The target is the tail fiber assembly protein, or possibly one domain of it: MGTLRHYKNFVNYTPERTKENADLLDHGVGFSKDENGNDWYELRKTFREDTWKLVYAKDGSVIQCEQDVQELAVQGSAGVIELEEIPAEYSRYNMVQWWWDGEKLTWYPRYFEHKKAQLISIASKKIEQYLDFIDLGEDGFEDLLHAWRSYRLAVYKVDLSVLPFYDWPEQPET

The binder is a nanobody, numbered here straight along its chain, and it starts as: QVQLVESGGGLVQVGGSLRLSCVVSGSISSLNYMGWYRQAPGKRREMVADISFRGRTDYAGSVKGRFTISRDNAKKTSYLQMNNVKPEDTGVYYCRLLWNFEYWGQGTQVTVSS

Folding the sequences together gives this model.
């Protein structure tokens, strides 16, 4: 698991004005430094070109993961890890499904748990709405009520013990 | 609060061209990636093109050489230039903004007619 370097707990700061940074400061460029005082703009000059740079948020979620340091900006509450390799399944297209768990870049359980909870919440609101309509004597909602109840049960049954999970039940048409 | 609004969709003849735009409103980080995805009826949403803030692009194989993604960072806008369109390009096109969280537009319909 080729972790080469790990820079933790960046904070935003304003450096003392110099001739070298005056233009950046005048244009409102944000500066950050890690817990050991390493300024990000100076630090990024030191990485190998052929490694991956993982920038992660305070909760471990991926902010960026790139080989080219020019693509990266590091802001407060972030960490930065230089890695020789990343999982083959990782891409920018599924980036929100990944996190740094403290030891490795892996599937982010809270992404999948939040999606499950969100789908259940949507279904519950539809069920409440259709029950209210039926209780008030409106016609035509019984089939929709049954469809959304079946959908909610299917989502409740989703097992997230193995990640990633993509086989989400199909929502009823409304 | 970040919002994405797509425009430029519509009807286009096979072999023709169409340009989609996505305007981002709200406060956004310079770290963002902008992308375009599409969904045909009965199919899953698929990546079409992606562009970093610095301008590095990536394309799905099915559109490479025909579509071009670009961005104007001052206007917080991405563009998808669709050239030599095919019937397979029909679908709803969604703009995506990505920084540790993803944001989606509501979509714009593109229909390729013979």
């Amino acid at each position: 698991m080729g972790t080469l370097r790990h820079y933790k707990n960046f904070v935003n700061y304003t450096p003392e004005r110099t001739k070298e940074n005056a233009d950046l400061l005048d244009h409102g460029v944000g500066f950050s430094k890690d817990e050991n005082g390493n300024d990000w703009y100076e630090l990024r000059k030191t990485f190998r070109e052929d490694t991956w740079k993982l920038v992660y948020a305070k909760d471990g979620s991926v902010i960026q993961c790139e080989q080219d340091v020019q693509e990266l900006a590091v802001q407060g509450s972030a960490g930065v890890i230089e890695l020789e390799e990343i999982p083959a399944e990782y891409s920018r297209y599924n980036m929100v499904q990944w996190w740094w768990d403290g030891e490795k870049l892996t599937w982010y359980p809270r992404y999948f748990e939040h999606k499950k909870a969100q789908l259940i919440s949507i279904a519950s609101k539809k069920i409440e709405q259709y029950l209210d309509f039926i209780d008030l004597g409106e016609d035509g909602f019984e089939d929709l009520l049954h469809a959304w109840r079946s959908y909610r049960l299917a989502v409740y049954k989703v097992d997230l013990s193995v990640l990633p999970f993509y086989d989400w039940p199909e929502q009823p048409e409304t | 609060q970040v919002q994405l609004v797509e425009s430029g969709g519509g009807l286009v003849q096979v072999g023709g061209s169409l340009r989609l735009s996505c305007v981002v409103s709200g406060s956004i980080s310079s770290l963002n990636y902008m992308g375009w995805y599409r969904q045909a009826p009965g199919k899953r949403r698929e990546m079409v093109a992606d562009i970093s803030f610095r301008g590095r692009t990536d394309y799905a194989g099915s559109v490479k050489g025909r579509f071009t993604i670009s961005r104007d960072n001052a206007k917080k806008t991405s563009y998808l230039q669709m050239n030599n369109v095919k019937p397979e390009d029909t679908g709803v096109y969604y703009c995506r903004l990505l920084w540790n969280f993803e944001y989606w537009g509501q979509g714009t319909q593109v229909t390729v007619s013979s």

Every structure and every change in binding described here is a computational model's prediction, not a laboratory observation.

The first mutant carries S29R, Y33R, F101M and E102D. Introduced into the binder, they give an affinity that is predicted to be severely compromised, so the starting design remains the running best. There, Tyr33 in CDR1 hydrogen-bonds to the target's Gln64 and Glu66 and rests against Glu66 and Arg92. In CDR3, Glu102 lies against the target's Val96 and Phe101 just grazes it, while Ser29 in CDR1 has no lasting contact. The model cannot place the mutant reliably, so its new contacts are unknown. One plausible factor is that Arg33 brings positive charge close to the target's Arg92.

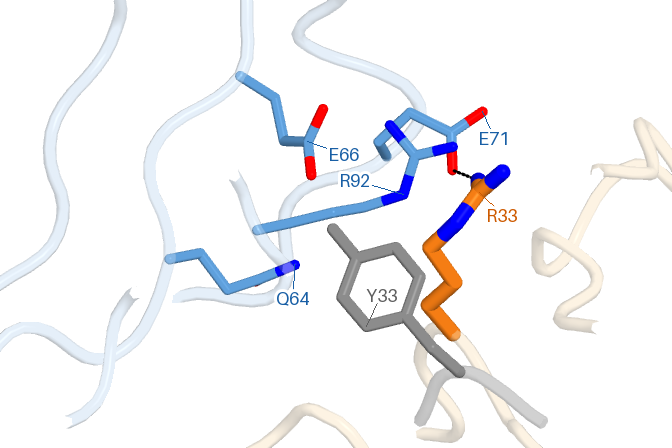
Y33R near the target's Gln64, Glu66, Glu71 and Arg92, with the old side chain in gray, the new one in orange and the target's residues in blue. Dashes in these pictures mark polar contacts in a single prediction; the discussion ignores those that don't recur across predictions.

The next mutant combines L31F, Y33P, S52K and W99M. Once these are made, the predicted interaction with the target is badly undermined, and the running best stays. Two polar anchors are altered: Tyr33, and Ser52 in CDR2, which hydrogen-bonds to the target's Glu71. Leu31 in CDR1 has no steady partner, and Trp99 in CDR3 only brushes Ile63. Again no reliable placement emerges. Proline has neither the hydroxyl nor the aromatic ring of tyrosine, which may be part of the problem, though four substitutions arrive together.

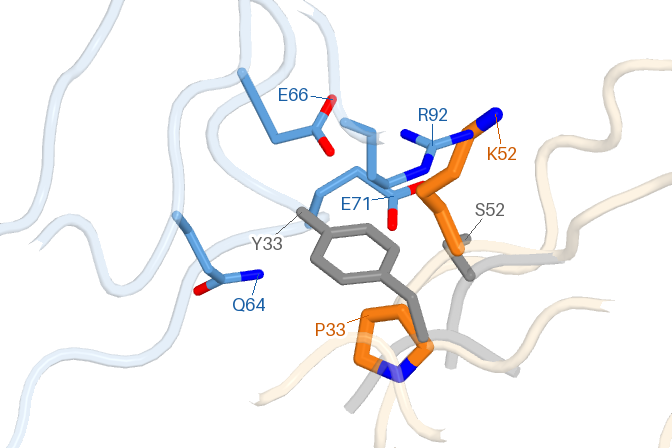
Y33P and S52K, laid onto the earlier design's pose, with the target's Gln64, Glu66, Glu71 and Arg92.

Y33F with R54T — predicted call: worse. The running best is unchanged. Phe33 keeps the ring and lies against the target's Arg92 and Met95, but the hydrogen bonds to Gln64 and Glu66 are gone. In CDR2, Arg54 had rested on Gln70 and Glu71; Thr54 instead hydrogen-bonds to Glu71. Neighboring Phe53 gains contacts with Gln64 and Ala73, while Asp50 no longer rests against Arg92. The missing tyrosine hydroxyl probably matters, but R54T may share the blame.

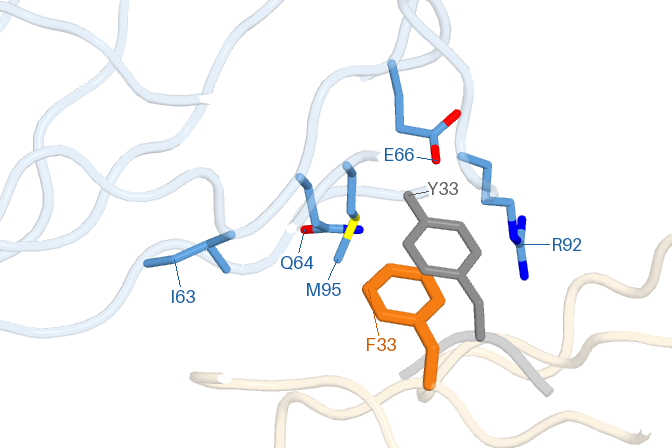
Y33F with the target's Ile63, Gln64, Glu66, Arg92 and Met95.

The following mutant has L31H, R54H, R56W and D58W. Together they probably impair binding severely, by the model's prediction, and are not kept. In the running best, the CDR2 residue Arg56 forms salt bridges with the target's Glu66 and Glu71, though it also sits near the like-charged Arg92. Asp58, also in CDR2, hydrogen-bonds to Tyr93. The mutant has no dependable pose. Replacing two charged residues with bulky tryptophans may leave the acidic patch unanswered and crowd the surface.

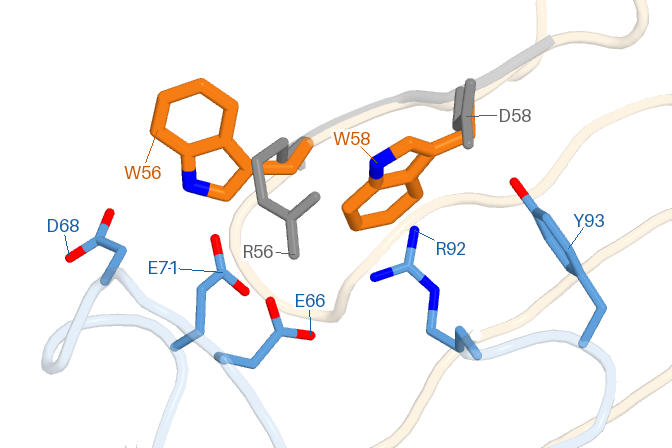
R56W and D58W, laid onto the earlier design's pose, with the target's Glu66, Asp68, Glu71, Arg92 and Tyr93.

Next come S29G, R54K, N100Y and F101L. Introducing them into the binder leaves its predicted affinity for the target about the same, so they are not carried forward. Lys54 still rests on the target's Gln70 and Glu71 and adds a salt bridge with Asp68. In CDR3, Asn100 had no steady contact, whereas Tyr100 lies against Ala57 and Ile63. Leu101 loses the slight touch on Val96, and Gly29 is as idle as Ser29 was. Keeping a positive charge at 54 seems compatible with this acidic patch, but the added contacts bring no predicted gain.

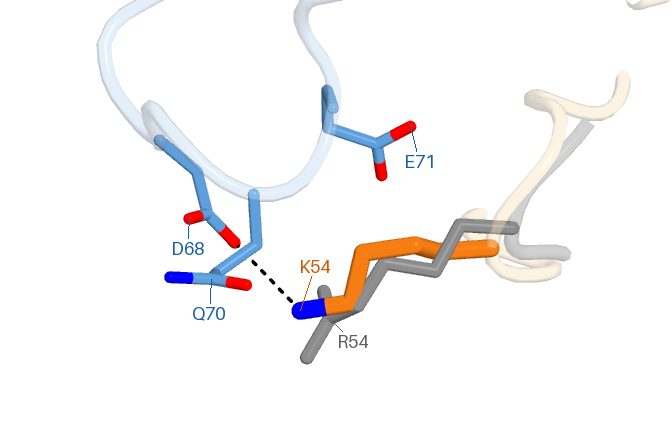
R54K with the target's Asp68, Gln70 and Glu71.

The sixth mutant pairs R54K with L98F. Introduced into the binder, they give an affinity that is predicted to be compromised, and the running best holds. Lys54 again reaches the target's Asp68, Gln70 and Glu71, now with a backbone hydrogen bond to Glu71. In CDR3, Leu98 had rested on Met95; Phe98 moves to Arg92 and Tyr93. The whole pose shifts: Tyr33 loses its hydrogen bond to Glu66, and the framework residue Met47 leaves Tyr93, despite new contacts from Asn32, Asp50 and Phe53. The larger ring at 98 may force that shift, though the pair doesn't isolate it.

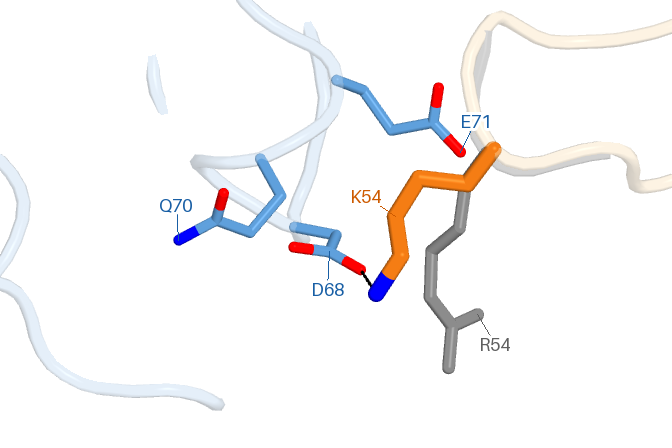
R54K, with the old binder laid onto the new pose, and the target's Asp68, Gln70 and Glu71.

Now L31V and E102F. Once they are made, the predicted interaction with the target is severely undermined, and neither is kept. Leu31 had no steady contact to lose, while Glu102 lay against the target's Val96. The mutant's pose is unreliable, so the contacts can't say which substitution does the harm. The bulk of phenylalanine at 102 is one possible cause.

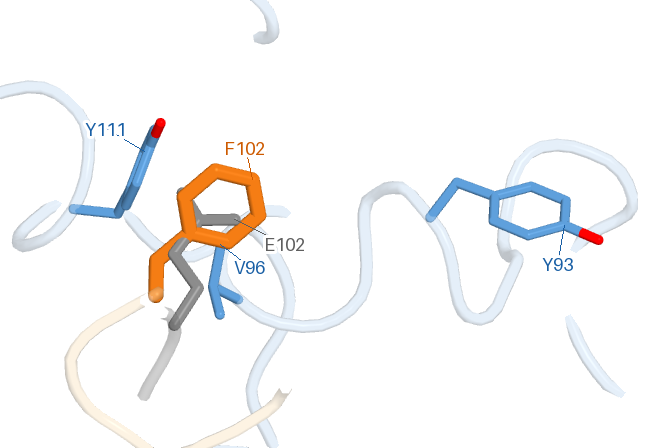
E102F, laid onto the earlier design's pose, with the target's Tyr93, Val96 and Tyr111.

R54H with N100W — predicted call: worse. The running best stays in place. His54 keeps its contact with the target's Glu71 but loses Gln70. Trp100 only skims Asp59, Ser61 and Val96, where Asn100 had no steady contact. Histidine is shorter than arginine and usually carries less positive charge, so it may suit this acidic patch less well.

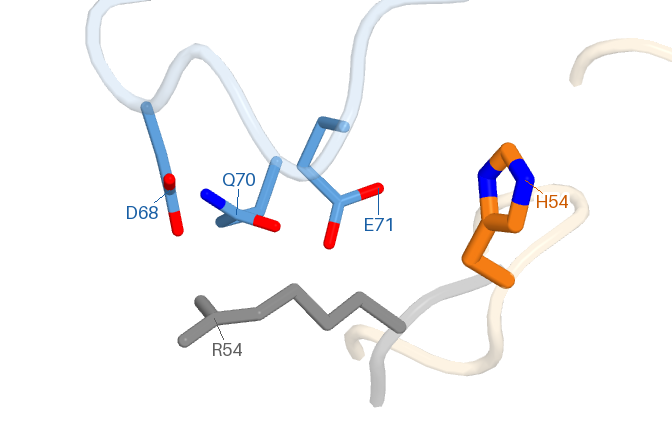
R54H with the target's Asp68, Gln70 and Glu71.

The ninth mutant brings L31M, R56K, L98T and F101Y. Together they probably improve binding, the model predicts, and this mutant becomes the running best. Met31 rests on the target's Ala73, where Leu31 had no steady contact. Tyr101 gains a hydrogen bond to Asp59, Asn100 gains one to Ser61, and the side chain of Arg54 now bonds to the backbone of Gln70. There are losses too: Lys56 keeps its contact with Glu71 but not the salt bridges, Thr98 merely grazes Val96, and Asp50 no longer rests against Arg92. The new polar and hydrophobic contacts may outweigh these losses, but no single substitution can claim the gain.

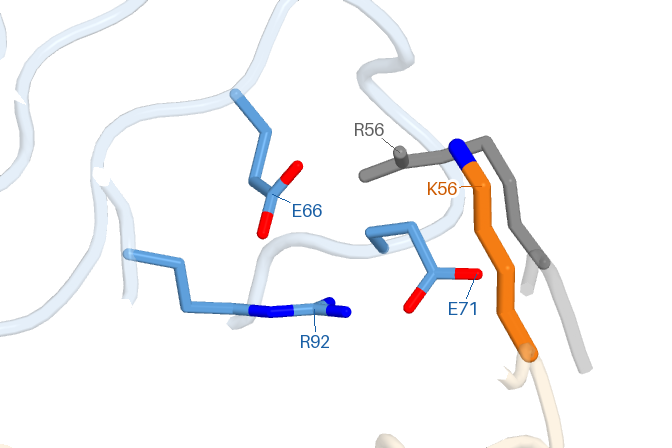
R56K with the target's Glu66, Glu71 and Arg92.

On this new background, the next mutant has R54F and W99G. Introducing them into the binder decreases its predicted affinity for the target, so they are dropped. Phe54 rests on the target's Glu71 and Ala73, but gives up Gln70 and the hydrogen bond to its backbone. Met31 also loses Ala73. Gly99 keeps the same light touches on Val62, Ile63 and Met95 as Trp99, and Asn32 gains contacts with Ile63 and Gln64. Losing the positive charge at 54 is a reasonable suspect.

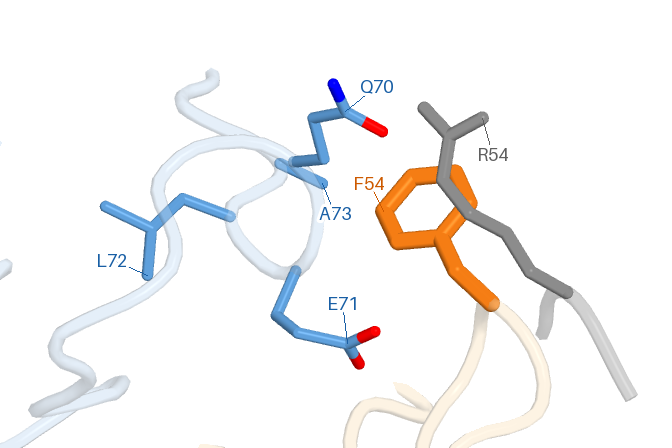
R54F with the target's Gln70, Glu71, Leu72 and Ala73.

The mutant after that carries D50V and W99M. Introduced into the binder, they give an affinity that is predicted to be badly compromised, and the running best remains. Asp50 in CDR2 forms a salt bridge with the target's Arg92 and rests on Tyr93. Val50 touches both residues but cannot pair with the charge. Met99 still makes only slight contacts, while Tyr33 loses its hydrogen bond to Gln64 and Asn100 loses its bond to Ser61. The missing negative charge likely contributes.

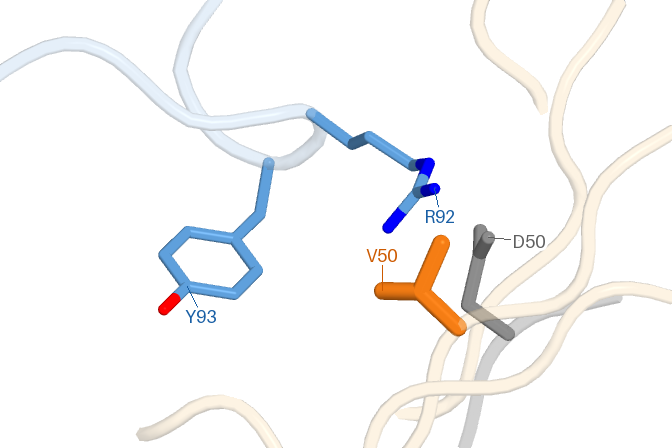
D50V with the target's Arg92 and Tyr93.

Y33N, D50N, S52D and N100G come next. Once they are made, the predicted interaction with the target is severely undermined, and all four are set aside. They alter Tyr33's hydrogen bonds to the target's Gln64 and Glu66, Asp50's salt bridge with Arg92, Ser52's hydrogen bond to Glu71, and Asn100's contacts with Ser61 and Ile63. No trustworthy pose results. Asp52 would place a negative charge near the like-charged Glu71, one likely difficulty among several.

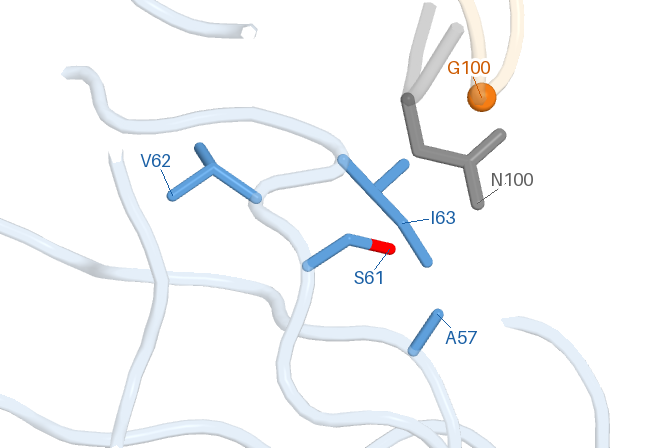
N100G, laid onto the earlier design's pose, with the target's Ala57, Ser61, Val62 and Ile63.

S30G with R96N — predicted call: worse. The running best is retained. Ser30 in CDR1 makes only a faint contact with the target's Gln75, and Gly30 makes none. In CDR3, the side chain of Arg96 hydrogen-bonds to the backbone of Tyr93, while Asn96 has no steady contact. Asparagine is shorter and uncharged, which may explain the lost bond.

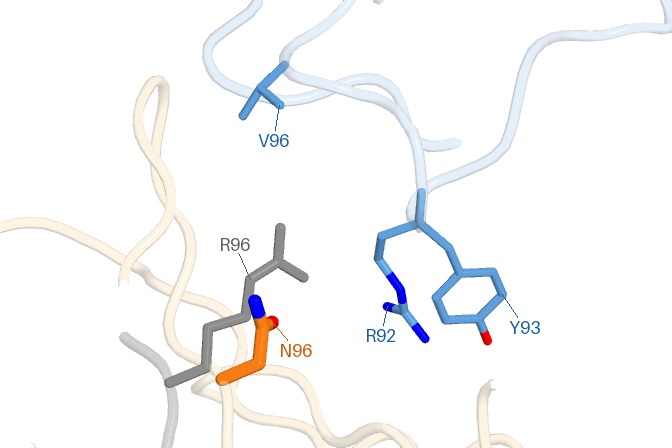
R96N with the target's Arg92, Tyr93 and Val96.

The next pair is Y33L and Y101S. Together they probably impair binding severely, according to the model, and the running best stands. Tyr33 had bonded to the target's Gln64 and Glu66 and rested on Arg92 and Met95; Tyr101 had bonded to Asp59. The new pose is unreliable. Leucine is hydrophobic but cannot form tyrosine's side-chain hydrogen bonds, which may explain part of the loss.

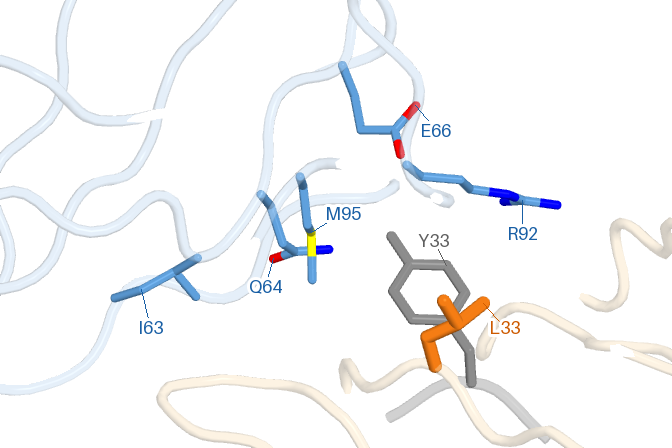
Y33L with the target's Ile63, Gln64, Glu66, Arg92 and Met95.

Then come S30I and T98L. Introducing them into the binder increases its predicted affinity for the target, and the pair joins the running best. Leu98 rests on the target's Arg92 and Met95, where Thr98 had only grazed Val96. Ile30 has no steady contact, losing Ser30's faint one. Met31 gains Leu72 and a backbone hydrogen bond to Gln64, and Tyr33 trades Met95 for Glu66. Arg54 loses its bond to Gln70's backbone, and Lys56 its contact with Glu71. Leucine's hydrophobic side chain probably suits Met95 better than threonine does, though S30I's share is unknown.

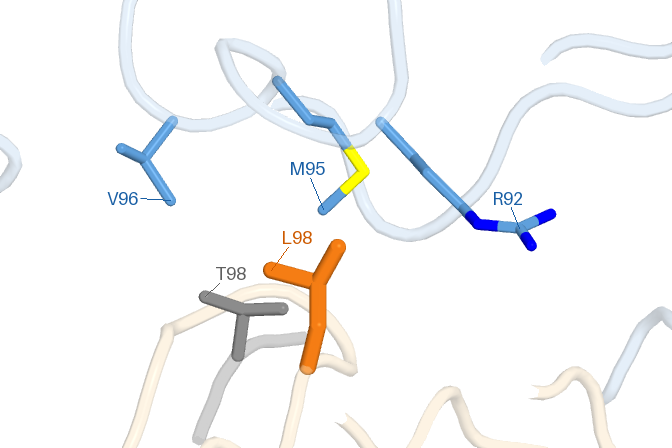
T98L with the target's Arg92, Met95 and Val96.

The last mutant has S29Q and Y33T. Introduced into the binder, they give an affinity that is predicted to be severely compromised, so neither is kept. Ser29 had lightly touched the target's Ala73 and Gln75. Tyr33 had bonded to Gln64 and Glu66 and rested on both, as well as on Arg92. The model finds no dependable pose. Threonine keeps a hydroxyl but is much smaller and lacks the ring, so a hydroxyl alone may not be enough here.

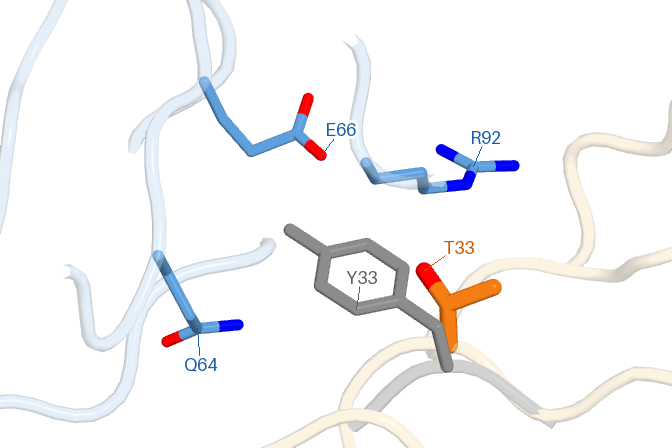
Y33T, laid onto the earlier design's pose, with the target's Gln64, Glu66 and Arg92.

The overall best is therefore the mutant that added S30I and T98L. Compared with the start, it carries S30I, L31M, R56K and F101Y, with Leu98 restored, and its predicted affinity is far better: QVQLVESGGGLVQVGGSLRLSCVVSGSISIMNYMGWYRQAPGKRREMVADISFRGKTDYAGSVKGRFTISRDNAKKTSYLQMNNVKPEDTGVYYCRLLWNYEYWGQGTQVTVSS

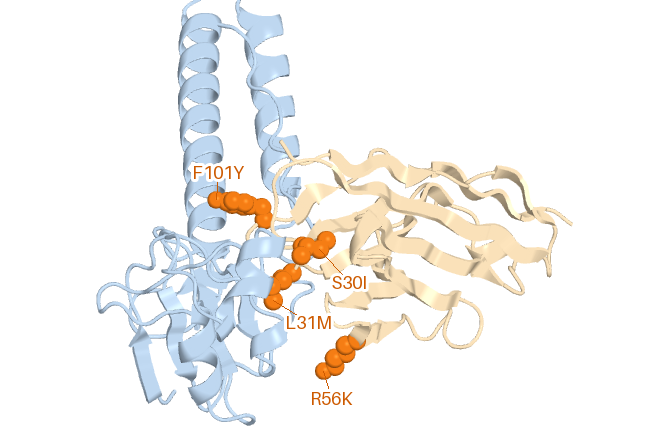
The whole final complex, with the target in pale blue, the binder in pale orange and the side chains that differ from the start as orange spheres.

What does this target want from a binder? The predictions favor tyrosine at 33, with both its ring and its hydroxyl, facing Gln64, Glu66 and Arg92. All six replacements tried there fare worse, though always alongside other substitutions. They also favor a negative charge at 50 to pair with Arg92, a small polar serine at 52 beside Glu71, and arginine at 96 to reach the backbone around Tyr93.

At 54, a long, positively charged side chain suits Asp68, Gln70 and Glu71. Arginine is in the final design, and lysine appears in one neutral mutant and one worse one; threonine, histidine and phenylalanine appear only in worse ones. At 98, leucine looks preferable to phenylalanine, and probably to threonine, although threonine was part of one improved mutant. Methionine at 31 gives a hydrophobic contact near Leu72 and Ala73, and tyrosine at 101 can bond to Asp59, but each arrived in a group. Lysine is tolerated at 56, so the salt bridges made there by arginine don't seem essential.

The things to avoid are positive charge at 33, loss of the negative charge at 50, and, more tentatively, bulky aromatics at 56, 58 and 102. Extra contact is no guarantee either: tyrosine at 100 gained some without any predicted benefit.